The starting design is a 94-residue minibinder that lays its strands across a helical face of methenyltetrahydrofolate cyclohydrolase from Clostridiaceae.

Target sequence: MKNMEIGSFIKELSSNSPAPGGGAASALSGALAVALTSMVYNLTVGKKVYNELDEDKKNKLLINLEECNNLNEKMLLVMNRDKEVFLELMNSYKLSKETDEDKKIRKEVIEKCTKEAMNVPLQLAKVSMKFYENIKFAAKYGNKNLISDAAVACIMLGACIESSIINTEVNLAFIEDKELKGDIRKVLDDLKFMNNKFKTEILEYTNSTINKE

Starting binder: GLGLDIDEDIVEIRKEILEAFEEGDPSVSIVFPESSNSLYFLNLYYDPEEEDFRVELVKIEYNGDEESYSRNVEEEYEGISREEALEKVEEILR

Folding the sequences together gives this model.
């Protein structure tokens, strides 16, 4: 999917094709958030605002910029993994039910595929959550002409996380292991809380900066 | 290599990498400061479609005198196995 034209991706997403789907869209929203953040840094390095930063902030900015590059690559890999686990899950329901042994094998494969289909969006939400700190740094120390791009990055990261939580919950509904289900529910509640906190904090900062209050 | 001579540091980095991939994280990135204006990144990526790994060593530099930024991929290994990727990581770290 990383080499696909945007128009082709949207066309496939809009079609009756089983993939790409909502999980790929979530990862794309995350990738856009990261790309916008990277753009803020690329239009900051070598400018007056960058040269006036102390050495700790200059180093952190360079670290954060490379983290954007790495996370962009990760988002593209997640898009491919989401497609793979979705198709594997769909195929698992097509396994034979003719014998008792077939039914047993089928149940085990469906359970495995369901956990994998759940883990992809869960991991995407967890990894994406860590990126709010990067966006906050970009908004605070980056080129202020691009403050709106930092705000849009925050919104798109929130969309990635919130949709990934939903995609995790969809698969969690089919998990029978009560202990695992309870553990994952607790993680999701924490992710929801932290997402609202970080997103609101950053958007309040960017709004205040835009309006100069 | 990056000149890590202490086996304990290499072992801990290897453990961090393995833990991330076991949790389903498709990539790991580790930063190594060289100076106030120079950093190395060791980046590992797992491609689920090809079922193989990519390892890269990236040098990032900012030259204050020239007001210039550069990003150089100094080493890159594509389409390699998990064991090969970990061997390359250890070779790079030493």
């Amino acid at each position: 999917m990383k080499n696909m034209e945007i128009g082709s991706f949207i066309k496939e997403l809009s079609s009756n094709s089983p993939a790409p789907g909502g999980g790929a869209a979530s990862a794309l929203s995350g990738a856009l958030a990261v790309a916008l953040t990277s753009m803020v840094y690329n239009l900051t390095v070598g400018k007056k605002v960058y040269n006036e930063l102390d050495e700790d902030k200059k180093n952190k900015l360079l670290i954060n910029l490379e983290e954007c590059n790495n996370l962009n690559e990760k988002m593209l890999l997640v898009m491919n993994r989401d497609k793979e686990v979705f198709l594997e899950l769909m195929n698992s329901y097509k396994l034979s039910k003719e014998t008792d042994e077939d039914k047993k094998i089928r149940k085990e494969v469906i359970e495995k595929c369901t956990k994998e289909a759940m883990n992809v969006p869960l991991q995407l939400a967890k990894v994406s959550m860590k990126f709010y700190e990067n966006i906050k740094f970009a908004a605070k120390y980056g080129n202020k002409n691009l403050i709106s791009d930092a705000a849009v990055a925050c919104i798109m990261l929130g969309a990635c996380i919130e949709s990934s939580i939903i995609n995790t919950e969809v698969n969690l509904a089919f998990i029978e292991d009560k202990e695992l289900k309870g553990d994952i529910r607790k993680v999701l509640d924490d992710l929801k809380f932290m997402n609202n906190k970080f997103k609101t904090e950053i958007l309040e900062y960017t709004n205040s900066t835009i309006n100069k209050e | 290599g990056l000149g890590l001579d202490i086996d304990e540091d290499i072992v801990e980095i290897r453990k961090e990498i393995l833990e991330a991939f076991e949790e389903g994280d498709p990539s790991v990135s580790i930063v190594f400061p060289e100076s106030s204006n120079s950093l190395y990144f060791l980046n590992l990526y797992y491609d689920p479609e090809e079922e193989d790994f990519r390892v890269e060593l990236v040098k990032i530099e900012y030259n204050g005198d020239e007001e210039s930024y550069s990003r150089n991929v100094e080493e890159e290994y594509e389409g390699i196995s998990r064991e090969e990727a970990l061997e390359k990581v250890e070779e790079i770290l030493r």

Binder P26 and Y45 sit against target L77, while binder L39, F41, I60, Y62 and Y69 cover a patch around target V45, L62, I63 and L65. Binder D25, R54 and R71 form salt bridges with target K74, E73 and E66, respectively. All structures and changes in binding described here come from computation, not experiment.

## Step 1: S27Y

What does a bulky tyrosine do in place of S27, on the binder's first strand?

Prediction: S27Y is expected to hurt binding. S27 has a backbone hydrogen bond with target K74. The ring may not fit there, though the variant cannot be placed reliably.

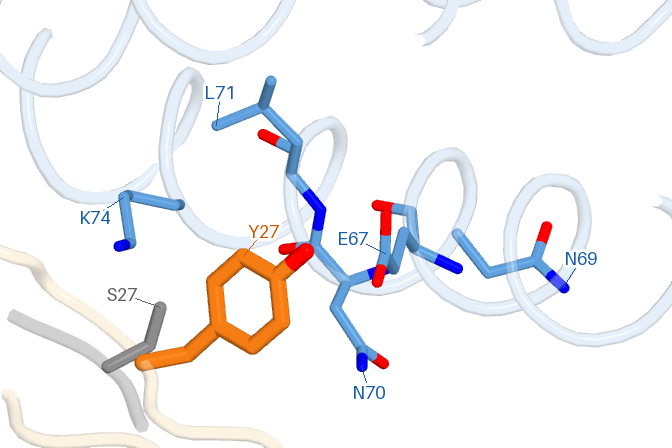
S27Y overlaid on the earlier pose near target N70 and K74, with the old side chain gray, the new one orange and target residues blue. Each close-up shows one of several predicted models, with close polar atoms joined by dashes; the discussion ignores those that don't recur across predictions.

## Step 2: G24H

What if binder loop residue G24 becomes histidine?

Prediction: Computed affinity decreases. G24 only grazes target N119 and Q123, and the histidine's position is uncertain. The loop may need glycine's flexibility.

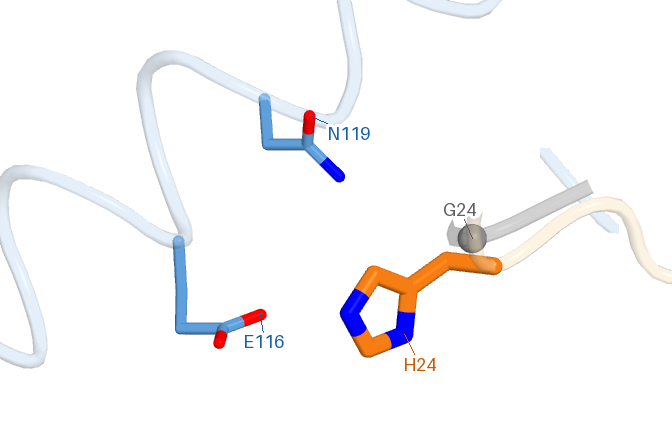
G24H beside target E116 and N119.

## Step 3: Y69E

How does Y69E, on the binder's fourth strand, fare?

Prediction: It is predicted to weaken binding. The tyrosine rests against target V45, L62 and L65. No dependable pose emerges for the variant, but a charge probably suits these nonpolar neighbours poorly.

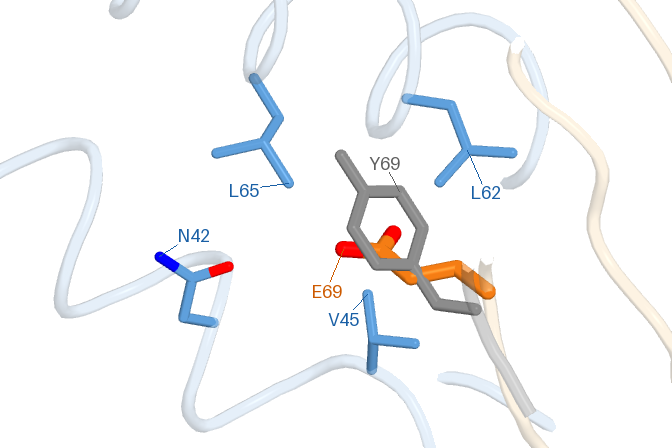
Y69E near target V45, L62 and L65.

## Step 4: D25E, S27D and R54H

What happens when the binder takes D25E, S27D and R54H together?

Prediction: Modelled affinity decreases. D25 and S27 engage target K74, and third-strand R54 pairs with target E73. Mostly neutral histidine would be a poor salt-bridge partner, but the new contacts are uncertain and no single mutation can be blamed.

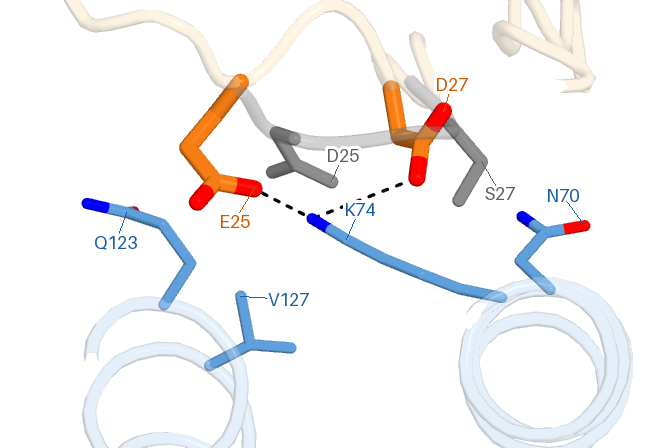
D25E and S27D near target N70, K74 and Q123.

## Step 5: P26L

What does leucine do in place of the binder's loop proline, P26?

Prediction: Predicted affinity increases greatly, and P26L is carried forward. Leucine keeps proline's contacts with target L77 and V78 and gives up K74. Binder S27 and Y45 gain contacts with target N70 as binder S29 and N43 lose hydrogen bonds to it. Leucine may fit the hydrophobic spot better, or free the loop to settle.

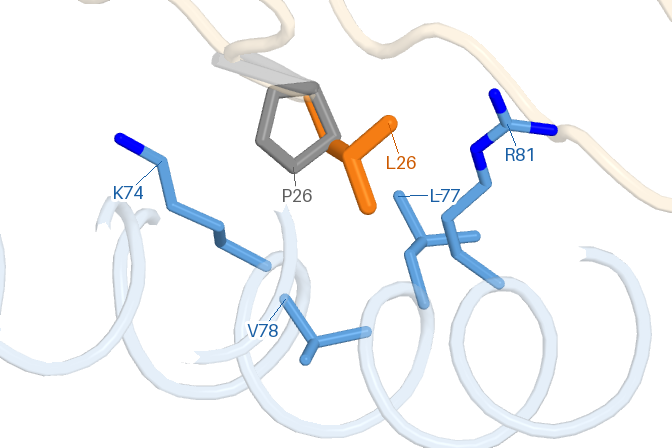
P26L beside target K74, L77, V78 and R81.

## Step 6: D25E

Does it matter if D25E alone lengthens the acid in this binder loop?

Prediction: It is expected to hurt badly relative to the best design so far. The salt bridge to target K74 survives, but binder S27 loses its hydrogen bond to target N70, and binder P48 leaves target L77. The extra length may shift the neighbouring interface.

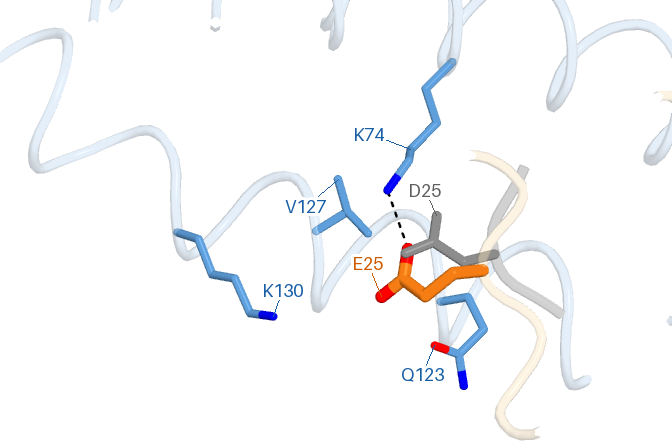
D25E near target K74, Q123 and V127.

## Step 7: E67G

What follows when E67G removes a side chain from the binder's fourth strand?

Prediction: Computed affinity stays about level, and the mutation is not kept. A hydrogen bond to target N51 gives way to a faint contact with target G46, suggesting that the bond contributes little.

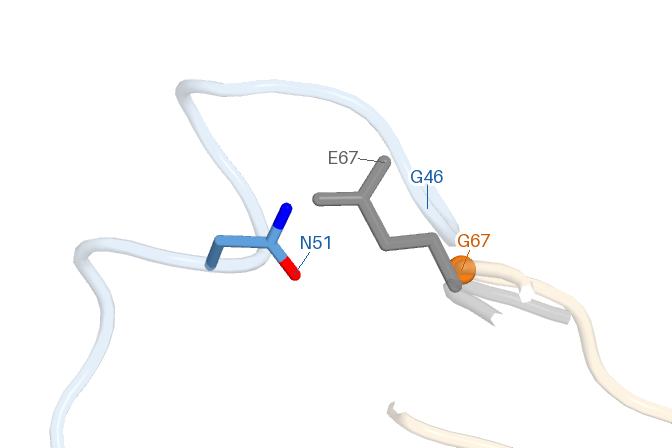
E67G near target G46 and N51.

## Step 8: L26E

How does the binder's loop respond to the charge of L26E?

Prediction: The mutation is predicted to weaken binding severely. Leucine lies against target L77 and V78, where burying a carboxylate would probably be costly. The variant has no reliable placement.

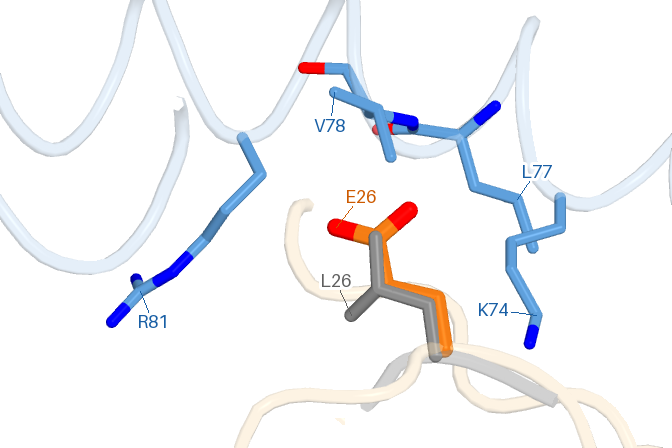
L26E overlaid on the earlier pose near target L77 and V78.

## Step 9: E23Q, Y45H and E67S

What is the joint effect of binder mutations E23Q, Y45H and E67S?

Prediction: Modelled affinity decreases sharply. Beforehand, helix residue E23 has a backbone hydrogen bond with target N119, Y45 covers target N70, E73 and L77, and E67 bonds to target N51. Shrinking the ring at 45 is a plausible cause, but it is not isolated and the new pose is uncertain.

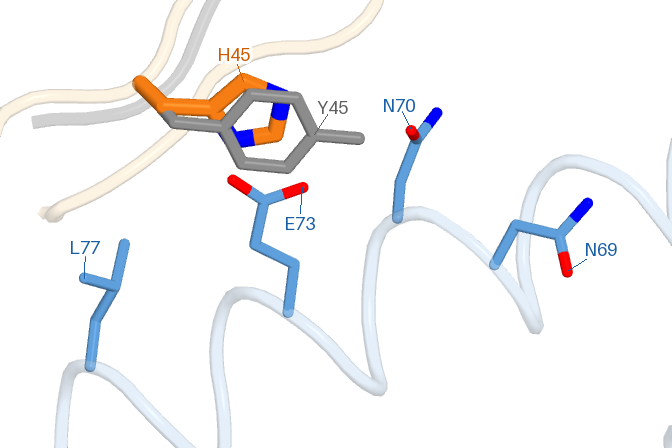
Y45H near target N70, E73 and L77.

## Step 10: F41M

What if flexible methionine replaces F41 on the binder's second strand?

Prediction: F41M is expected to hurt considerably. Phenylalanine touches target I63 and E66, whereas methionine retains only E66. Hydrogen bonds gained elsewhere apparently cannot make up for the ring's hydrophobic coverage.

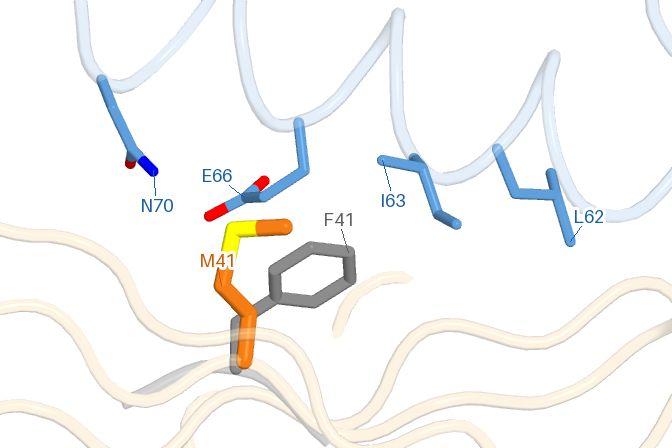
F41M beside target I63 and E66.

## Step 11: S29L

What comes of S29L, which puts a larger, nonpolar residue on the binder's first strand?

Prediction: It is predicted to strengthen binding and joins P26L in the best design so far. Serine touches only target N70, while leucine spans target E66, E67 and N70, probably using the carbon portions of those polar side chains. Binder N43 and the backbone at V28 also gain hydrogen bonds with target N70.

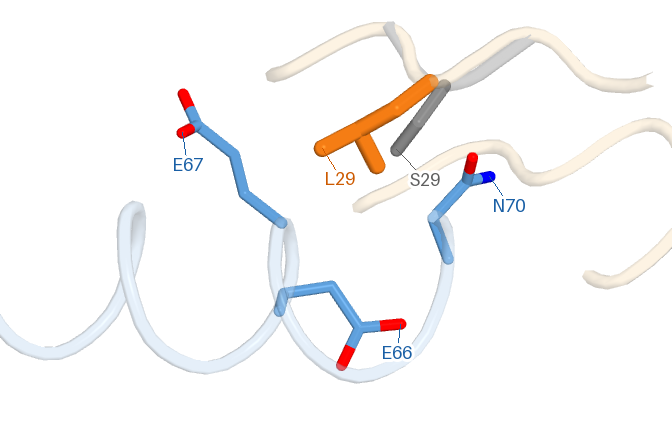
S29L beside target E66, E67 and N70.

## Step 12: N43G

What happens when N43, on the binder's second strand, becomes glycine?

Prediction: Predicted affinity decreases steeply. Asparagine hydrogen-bonds to target E66 and N70, while glycine makes no lasting contact. Losing those bonds is a likely cause, and glycine may also loosen the strand.

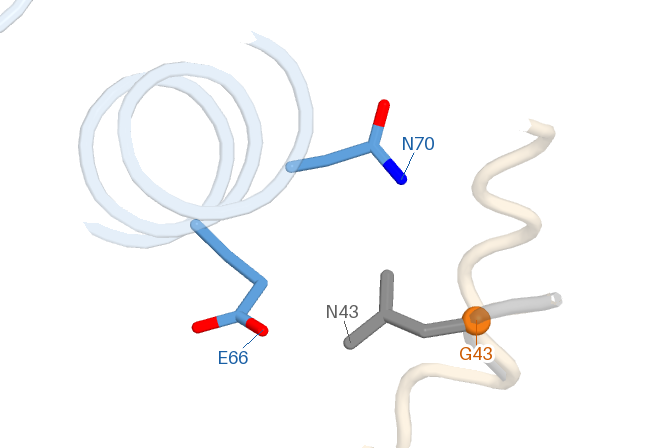
N43G near target E66 and N70.

## Step 13: E67G

How does E67G fare now that the binder carries S29L?

Prediction: Expected binding is essentially unchanged, so the glutamate stays. By now it only brushes target G46, and glycine has no consistent partner, so there seems little to lose.

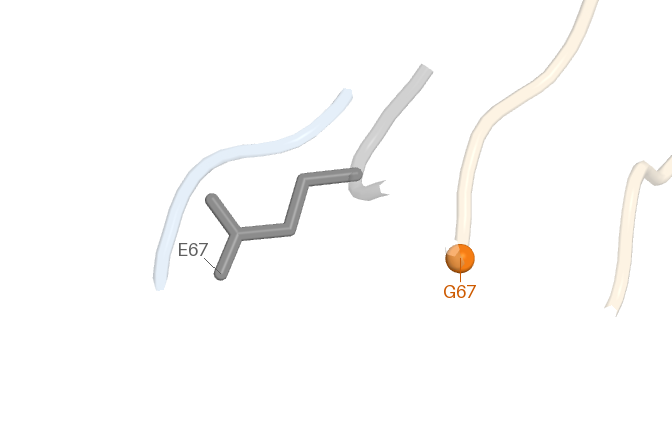
E67G, with the old binder overlaid on the new pose and no target residue close enough to draw.

## Step 14: R71S

What does R71S do on the binder's fourth strand?

Prediction: It is predicted to weaken binding greatly. Arginine forms a salt bridge with target E66 that short, neutral serine cannot reproduce. This probably explains the loss, although the variant's pose is unresolved.

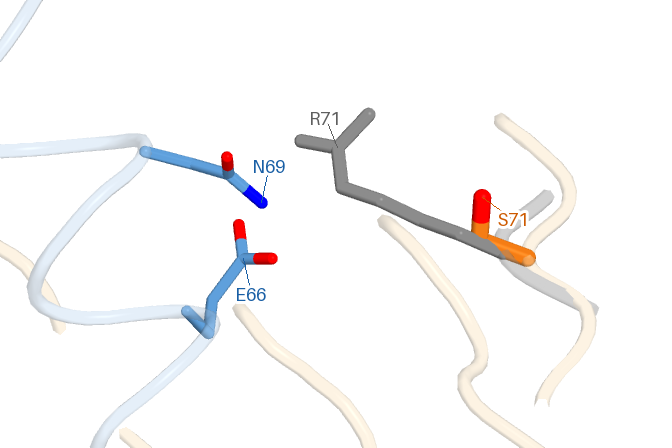
R71S overlaid on the earlier pose near target E66 and N69.

## Step 15: D25V

What if valine takes the place of binder D25?

Prediction: D25V is expected to hurt substantially. The salt bridge to target K74 disappears, leaving only glancing contact with K74 and Q123. Together with D25E, this suggests that both charge and length matter here.

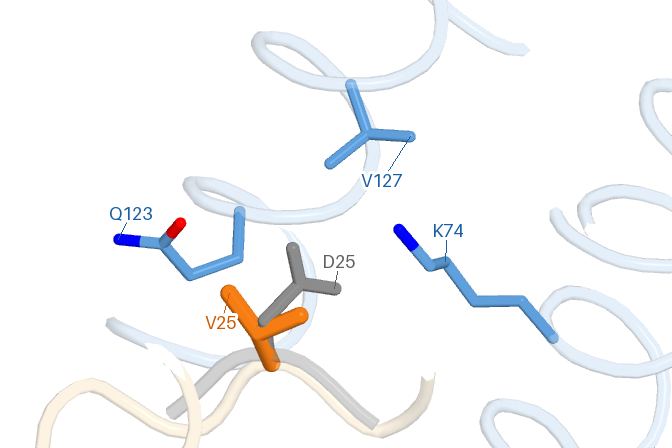
D25V near target K74, Q123 and V127.

## Step 16: L26I, Y45E and Y69W

How do L26I, Y45E and Y69W act together in the binder?

Prediction: Computed affinity decreases by a wide margin. L26 and Y45 share target L77, while Y69 touches target V45 and L65 and hydrogen-bonds to target N42. A charge beside L77 could be harmful, as could either change of shape. The effects cannot be separated, and the new contacts are unclear.

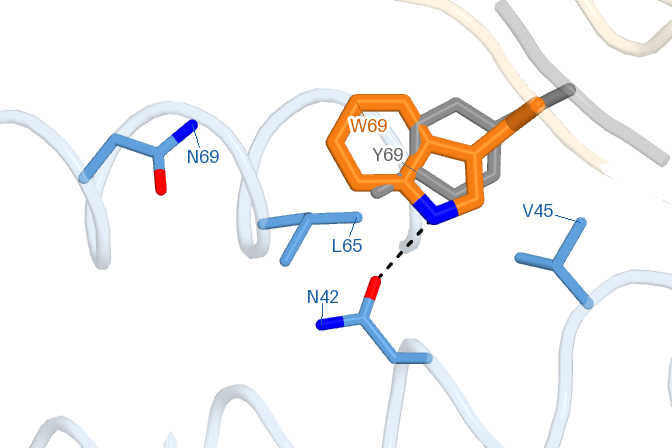
Y69W near target N42, V45 and L65.

## Step 17: L39V, Y69V and E74L

What about combining L39V, Y69V and E74L on the binder's strands?

Prediction: Predicted affinity increases, and all three are carried forward. Position 39 trades target L62 for I63. V69 keeps target V45 and L65 without the hydrogen bond to N42, and binder position 74 has no persistent contact before or after. Binder E23, S35 and S36 gain hydrogen bonds with target N119, N59 and E55, respectively. No one mutation can take the credit.

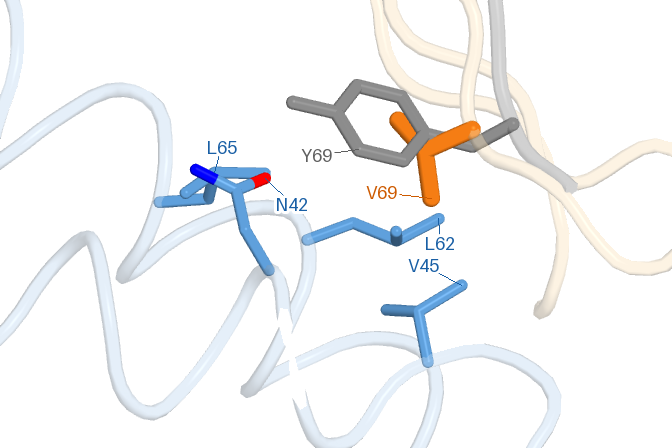
Y69V near target N42, V45 and L65.

## Step 18: Y45F

What happens when Y45F removes a hydroxyl from the binder's second strand?

Prediction: Modelled affinity holds roughly steady, and tyrosine is retained. Both rings lie against target N70, E73 and L77, suggesting that the ring matters more than its hydroxyl.

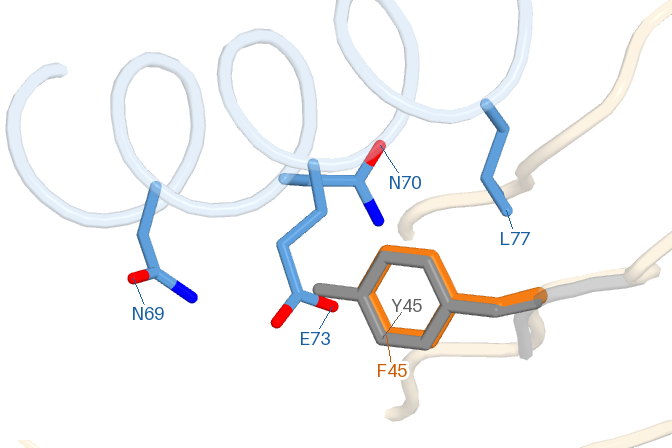
Y45F beside target N70, E73 and L77.

## What the target wants

The best design overall carries P26L, S29L, L39V, Y69V and E74L. It has a confidently modelled interface and is predicted to bind far more strongly than the start.

Final binder: GLGLDIDEDIVEIRKEILEAFEEGDLSVLIVFPESSNSVYFLNLYYDPEEEDFRVELVKIEYNGDEESVSRNVLEEYEGISREEALEKVEEILR

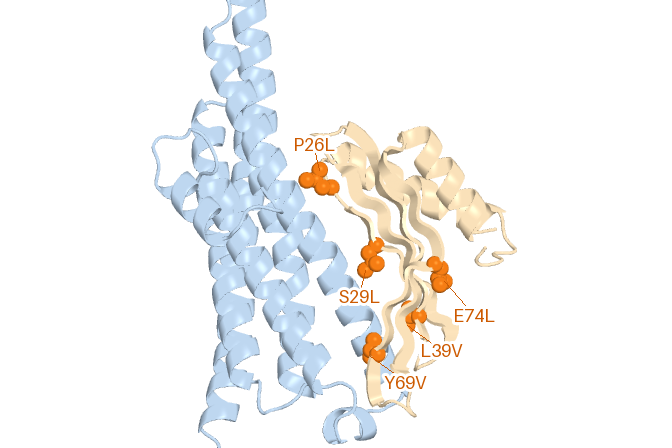
The whole final complex, with the target pale blue, the binder pale orange and side chains that differ from the start as orange spheres.

The predictions favor hydrophobic cover for two target patches. Around target L77 and V78, they prefer leucine at binder position 26 and tyrosine or phenylalanine at 45. Around target V45, I63 and L65, they prefer phenylalanine at binder position 41 and accept tyrosine at 69, or valine alongside L39V and E74L.

Between the patches, they favor binder L29 and a hydrogen-bonding N43 against target E66 and N70. They also favor a short acid at binder position 25 for target K74, and arginine at 71 for target E66. Binder position 67 appears to matter little. The changes they disfavor include acids at binder positions 26 and 69, bulky rings at 24 and 27, methionine at 41, a longer or uncharged residue at 25, and trimming away the side chains at 43 or 71.